# Designing a nanobody against a YbaB/EbfC family protein

The target is a YbaB/EbfC family nucleoid-associated protein from Saccharothrix.

Target sequence: MDPAAYRRLADHLRAVRQGMAGIRASADSPDGLITATVDARGELLDLELNPRVYRDPDADGLSGRIVATVAEATRLAQDQVAALTKRLMP

Starting nanobody, numbered sequentially: EVQLVESGGGLVQAGGSLRLSCAASGFIDGLILSTWYRQAPGKEREWVAAIGRSGETDYADSVKGRFTISRDNSKNTVYLQMNSLKPEDTAVYYCNVAVLGVGFSVIRYWGQGTQVTVSS

Computed backbone of the complex, before any changes:
Amino acid sequence: MDPAAYRRLADHLRAVRQGMAGIRASADSPDGLITATVDARGELLDLELNPRVYRDPDADGLSGRIVATVAEATRLAQDQVAALTKRLMP
Amino acid sequence: EVQLVESGGGLVQAGGSLRLSCAASGFIDGLILSTWYRQAPGKEREWVAAIGRSGETDYADSVKGRFTISRDNSKNTVYLQMNSLKPEDTAVYYCNVAVLGVGFSVIRYWGQGTQVTVSS
């Protein structure tokens, strides 16, 4: 690989890393009671539960609903990473 | 380890007011929801009010307009202001906090309860 080609690749990878640092994705559960926000790596940044999640006794599924909501937010973050990579490394 | 201590209960005449406090004695990491419940003798535990991380609140229909939940993050304390109290509000009041644990498990901590008695 010639030095100029190596430098262009390094610049592109640096730009992708910098753009990825700003990625935030959020998803709501189908009933709107859970909102999850993740970063580009799928790490949880914020989790908001509607105050009424325990109003009616249906606690058995809450952890599963949280997992599903985080997974959807992660999928949206992955879409943003893919779009960024396509734009910066065509 | 989180321990919750409720206080502020007591005996009050109908129409009166009380403010309940729920103080955490340990550091709470991952707090997602704080909730007040109550249980009258011979009845099932009843959801009363809750406050989320962002400060969003909701109330049972039976207390809406009379009770206000609030939180002071600097003191790790949740409050329930109870106005226009009725004999049917008589119960042991319990504080509950929900915390996000490993693998997105939800861990709930309970206080021991504080008695509220409203005389007619």

None of these binders has been made or tested, so every structure and binding effect here is a prediction.

## 1. A50K + E56I

What happens when the binder's CDR2 gains a lysine and an isoleucine?

Result: The pair is computed to be strongly unfavorable. Binder A50 and E56 both rest on target P51, with E56 near the like-charged target E48. The mutant has no reliable pose, perhaps because lysine needs more room than alanine.

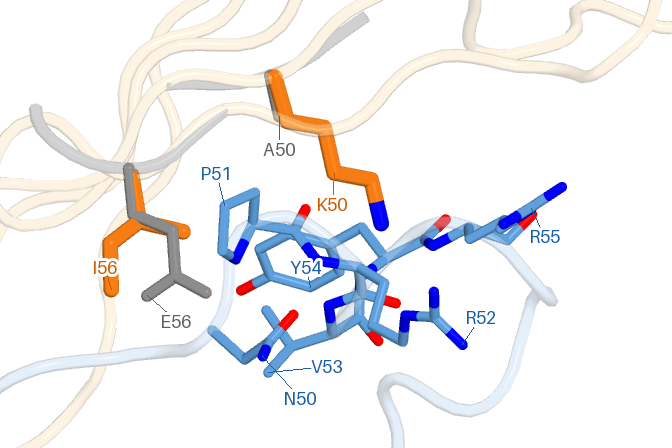
E56I and A50K overlaid on the earlier pose near target P51 and R52, with old side chains gray, new ones orange and target residues blue. In every panel, a dashed line is a polar contact in that particular model; some don't hold up in repeat predictions, and the text doesn't count them.

## 2. R53N + D58L + R108L

Can the binder spare three charges in CDR2 and CDR3?

Result: Removing them is expected to hurt badly, and no dependable pose remains. Binder R53 forms a salt bridge with target D46, binder D58 pairs with target R52 and R55, and binder R108 lies against target Y54. Neutral replacements cannot make those salt bridges, a plausible cost.

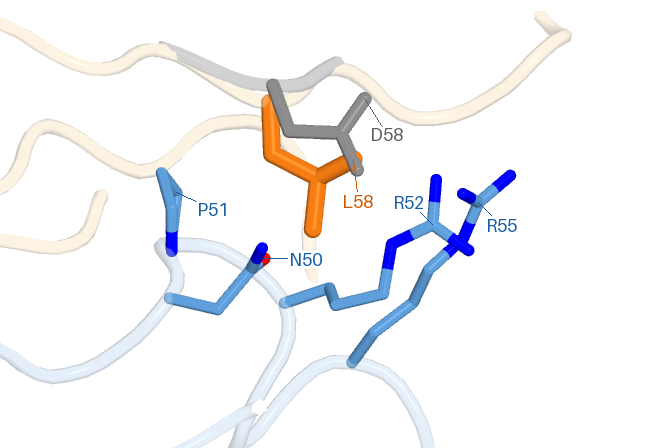
D58L overlaid on the earlier pose beside target P51, R52 and R55.

## 3. D58W + R108F

How do aromatic rings fare at two of those positions?

Result: They are computed to be highly unfavorable, leaving the placement uncertain. Phenylalanine could in principle stack on target Y54, but tryptophan puts an uncharged bulk where binder D58 meets two target arginines.

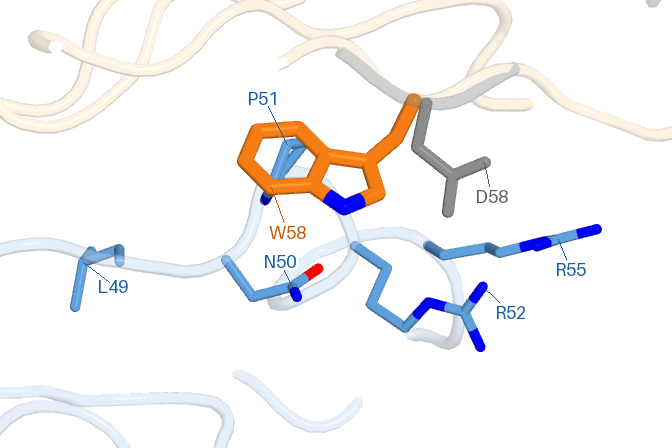
D58W overlaid on the earlier pose near target P51, R52 and R55.

## 4. F104Y + S105L

What do a tyrosine and a leucine do in CDR3?

Result: Together they are expected to help greatly, and this mutant becomes the current lead. Binder Y104 keeps phenylalanine's hydrophobic contacts with target L44, I66, V67 and V70, and its backbone adds a hydrogen bond to target S63. Binder L105, like the serine, only grazes that residue.

The binder's framework also shifts its contacts. Y37 bonds to the backbone of target Y54 and touches target P57, W47 meets target R52, and D58 and D61 lose their salt bridges to target R55. The gain may reflect this reseating, and neither swap can take sole credit.

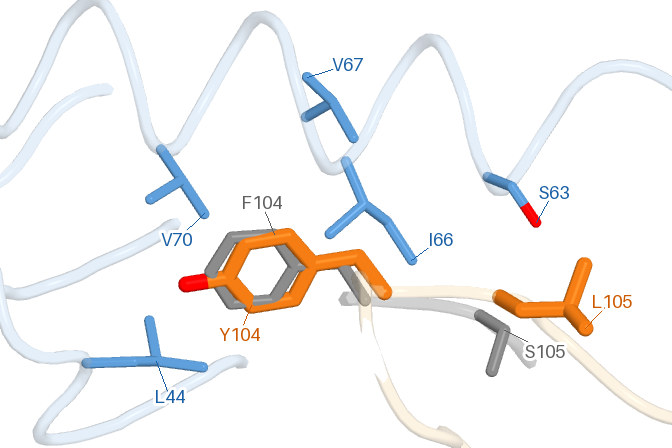
F104Y and S105L with target L44, S63, I66, V67 and V70.

## 5. I32R + A50V + L100F

Is there room for a larger residue in each CDR?

Result: The combination is computed to be very unfavorable and yields no trustworthy pose. Binder I32, A50 and L100 touch target L49, P51 and L47, respectively. Crowding, or a charge against leucine, could disturb these nonpolar contacts.

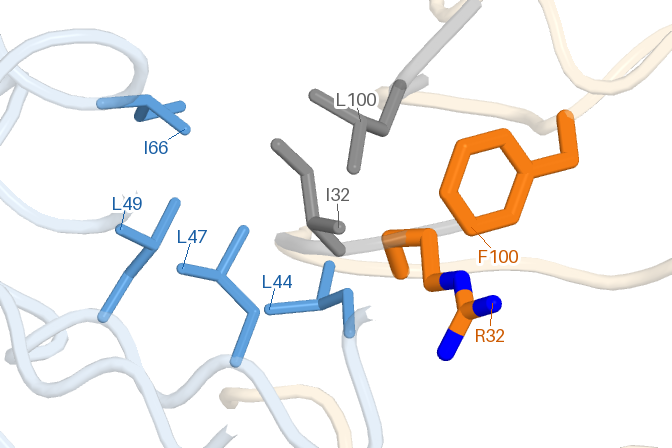
I32R and L100F overlaid on the earlier pose near target L44, L47, L49 and I66.

## 6. R53Q + E56D

What about two milder swaps in CDR2?

Result: These are expected to hurt severely, with no settled pose. Glutamine gives up binder R53's salt bridge to target D46 and may lose its hydrogen bond to the backbone of target L47. Aspartate keeps the charge at binder position 56 but has less reach toward target P51.

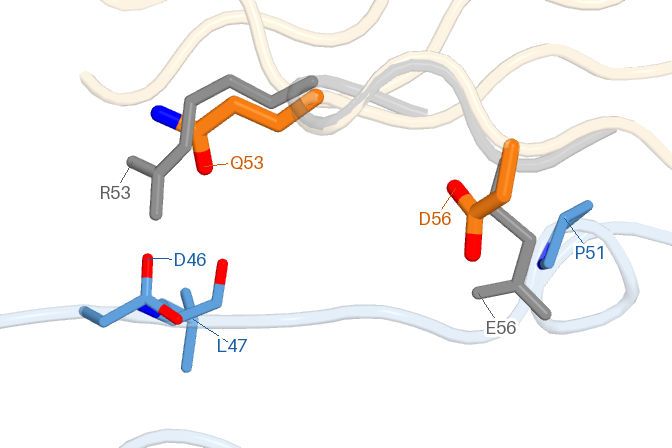
E56D and R53Q overlaid on the earlier pose near target D46, L47 and P51.

## 7. A50M + E56V

Do methionine and valine suit CDR2?

Result: This mutant is computed to be strongly unfavorable and cannot be placed reliably. Both original residues touch target P51. Hydrophobic groups generally suit proline, so the trouble may be shape.

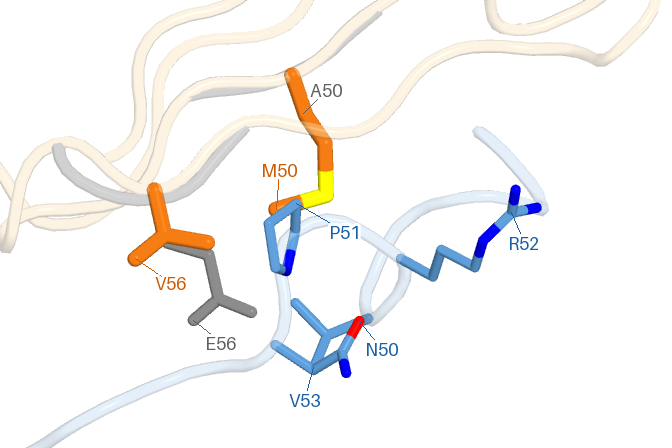
E56V and A50M overlaid on the earlier pose beside target N50 through V53.

## 8. A50E + L105H

How does an acid in CDR2 combine with a histidine in CDR3?

Result: A large unfavorable effect is computed, and the pose is unresolved. Binder L105 only skims target S63, so suspicion falls more on glutamate, which brings size and charge to alanine's contact with target P51.

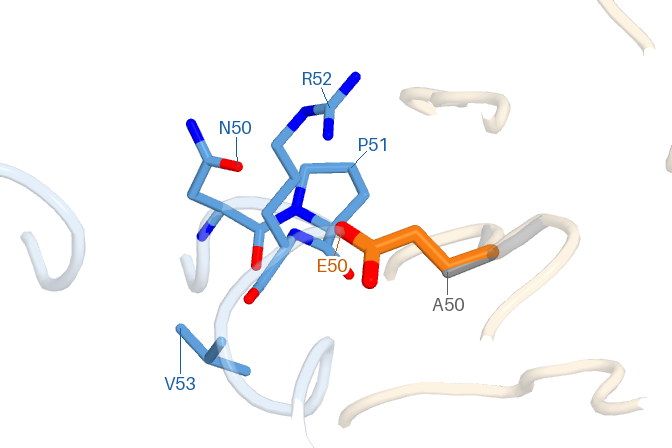
A50E overlaid on the earlier pose beside target N50 through V53.

## 9. E56L + D58L

Can leucines stand in for two CDR2 acids?

Result: They are expected to hurt greatly, and no convincing pose emerges. Both acids touch target P51, and binder D58 also pairs with target R52. All three mutants replacing D58 fare poorly, suggesting that this salt bridge matters, though each carries other swaps.

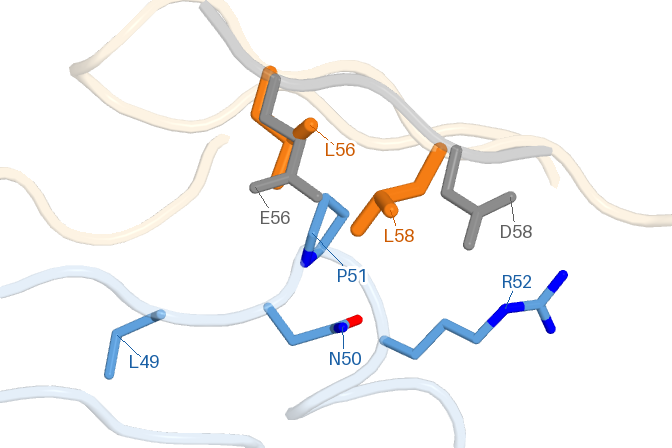
D58L and E56L overlaid on the earlier pose near target L49, P51 and R52.

## 10. A50L + L100V + R108W

What follows from three hydrophobic swaps across CDR2 and CDR3?

Result: The trio is computed to be highly unfavorable, without a dependable pose. Valine shortens the side chain facing target L47, and tryptophan replaces an arginine that touches target Y54 and bonds to the backbone of target P57. Leucine is the fifth enlargement of binder A50 in a poorly scoring mutant, hinting at tight space beside target P51.

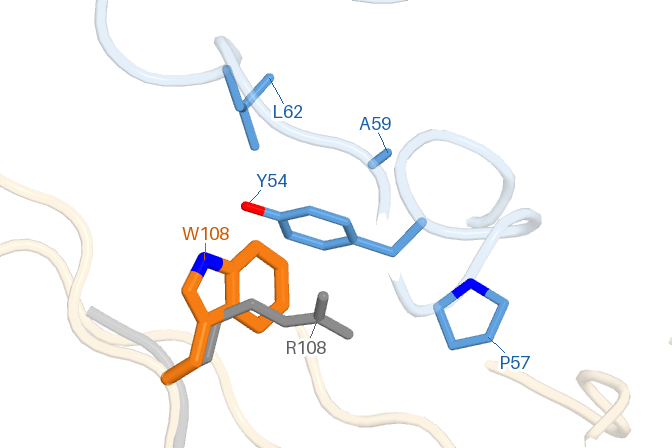
R108W overlaid on the earlier pose near target Y54, P57, A59 and L62.

## 11. T57D + L100V

What if that valine comes with a CDR2 aspartate instead?

Result: The pair is expected to hurt considerably. Binder V100 still meets target L47, and binder D57, like threonine, only brushes target P51. Yet the framework loses Y37's contacts with target Y54 and P57, and W47's with target R52. The local contacts do not explain that shift.

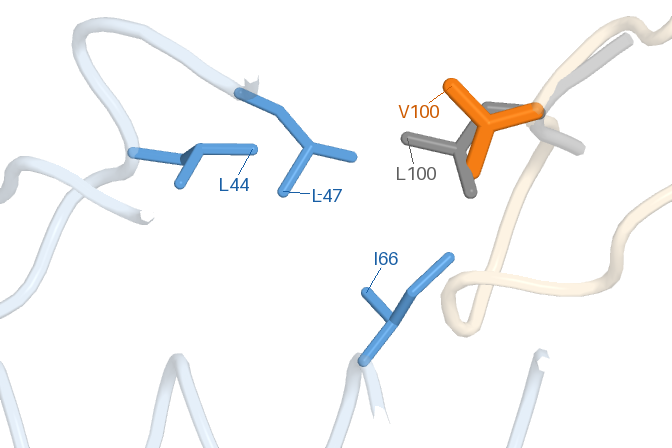
L100V with target L44, L47 and I66.

## 12. Y59R + L100F + V106P

How does the binder respond to an arginine after CDR2's acids, plus phenylalanine and proline in CDR3?

Result: The response is computed to be very unfavorable. Binder F100 adds target L44 to its contact with L47, and binder L105 settles against target S63. However, binder position 59 loses its backbone hydrogen bond to target R52, and the same framework contacts vanish as in mutant 11.

Binder P106 touches target I66 instead of Y54 and L62. Lacking an amide hydrogen, proline cannot donate a backbone hydrogen bond, which may explain why valine's bond to target S63 disappears.

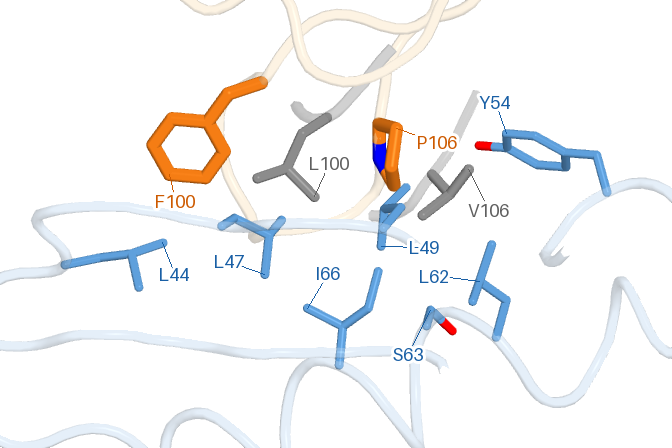
V106P and L100F with target L44, L47, Y54, L62, S63 and I66.

## 13. L33F + Y104R + L105H

Can CDR1 take a ring while CDR3 turns more polar?

Result: These swaps are expected to hurt badly, and the placement becomes uncertain. Arginine seems a poor match for the hydrophobic target patch under binder Y104. Phenylalanine may also crowd target P51 and Y54, where binder L33 sits.

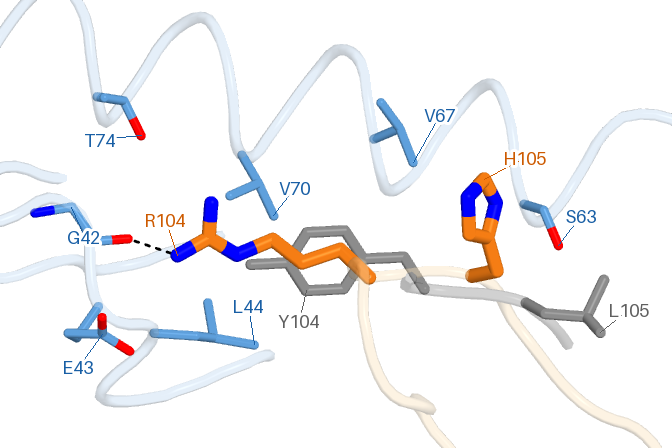
Y104R and L105H near target L44, S63, V67 and V70.

## 14. L33F + R53H + Y104R

Does it matter if the histidine goes into CDR2 instead?

Result: This version is also computed to be strongly unfavorable, with no reliable pose. Keeping binder L105 brings no rescue, and histidine probably weakens the pairing with target D46. The shared L33F and Y104R are suspects, but cannot be separated.

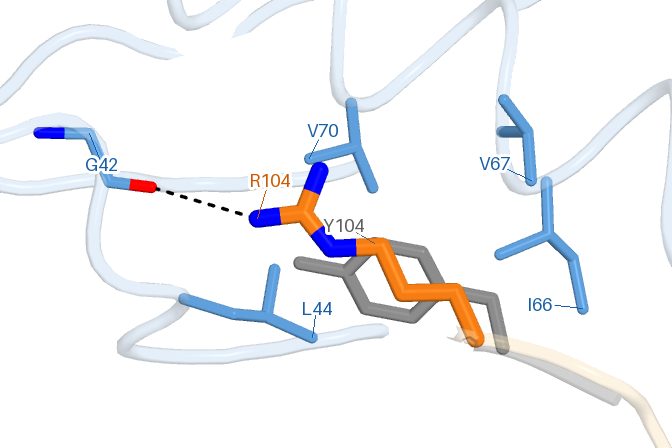
Y104R near target L44, I66, V67 and V70.

## 15. L100I + L105Y

What do isoleucine and tyrosine bring to CDR3?

Result: They are expected to hurt, though less than the earlier setbacks. Binder I100 touches target I66 where leucine touches L47, while binder Y105 still only grazes target S63. These contacts offer no clear cause.

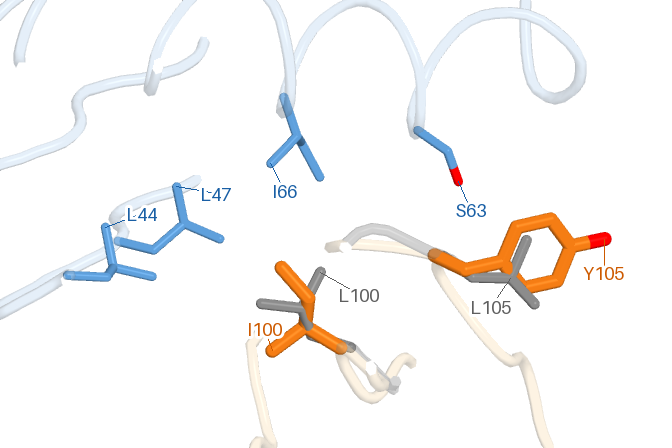
L100I and L105Y with target L44, L47, S63 and I66.

## 16. L33I + G52T

How do two beta-branched residues fare in CDR1 and CDR2?

Result: The pair is computed to be favorable and becomes the current lead. Binder I33 keeps leucine's contacts with target P51 and Y54. Binder T52 rests on target P51, where glycine makes no steady contact. Filling that space may outweigh the loss of two contacts, binder L100 with target L47 and binder V106 with target Y54.

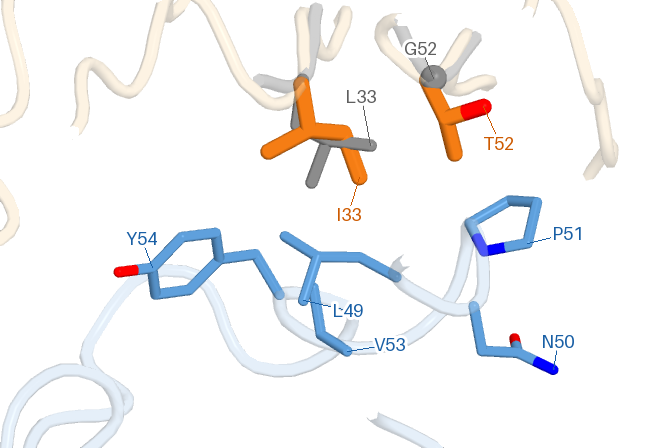
L33I and G52T with target L49, P51 and Y54.

## 17. E56S + T57I + R108D

What happens when CDR2 loses an acid and gains an isoleucine, while CDR3 reverses a charge?

Result: The swaps are expected to help, and this mutant is now the current lead. Binder S56 still touches target P51 and replaces a likely repulsion from target E48 with a hydrogen bond. Binder D108 gives up arginine's bond to the backbone of target P57, but hydrogen-bonds to target Y54 while staying against it. Binder I57 remains peripheral.

Binder T52, V106 and W110 gain contacts with target L49, A59 and P57, respectively. The new hydrogen bonds are plausible contributors, though no swap is isolated.

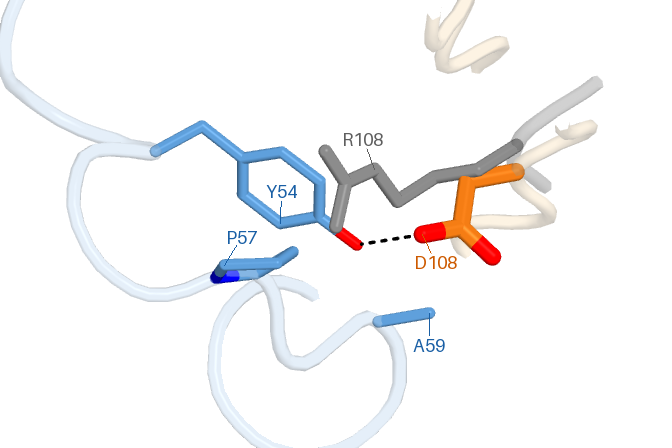
R108D with target Y54, P57 and A59.

## What does this target want from a binder?

The best design is mutant 17, carrying L33I + G52T + E56S + T57I + F104Y + S105L + R108D. It is computed to be far more favorable than the start, with a confidently modelled interface.

Final sequence: EVQLVESGGGLVQAGGSLRLSCAASGFIDGLIISTWYRQAPGKEREWVAAITRSGSIDYADSVKGRFTISRDNSKNTVYLQMNSLKPEDTAVYYCNVAVLGVGYLVIDYWGQGTQVTVSS

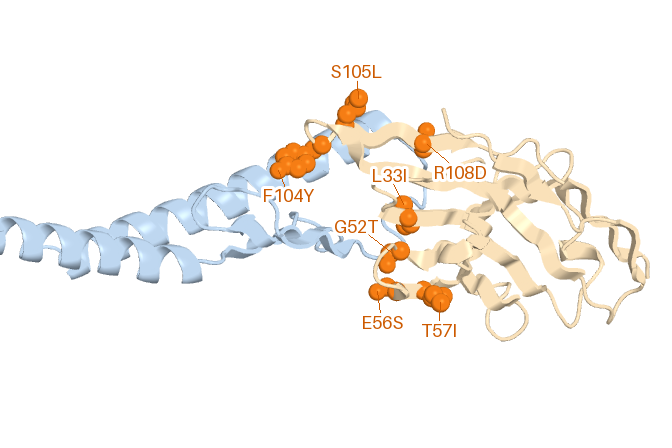
The whole final complex, target pale blue and binder pale orange, with side chains that differ from the start as orange spheres.

The predictions favor an aromatic residue at binder position 104 against target L44, I66, V67 and V70, with L100 alongside and V106 keeping its backbone bond to target S63. Around target L49 and P51, they favor compact side chains: binder I32, I33, A50 and T52.

The preferred polar partners are binder S54 and S56 for target E48, D58 for target R52, and D108 for target Y54. The binder's framework contributes too, with Y37, W47 and W110 meeting the target's loop from R52 to P57.

The predictions discourage enlarging binder A50, stripping the charge from D58, and placing arginine at 104 or proline at 106. Replacing binder R53 also fares poorly, although it has no steady contact in the final model. Every mutant combines swaps, so these single-position preferences remain inferences.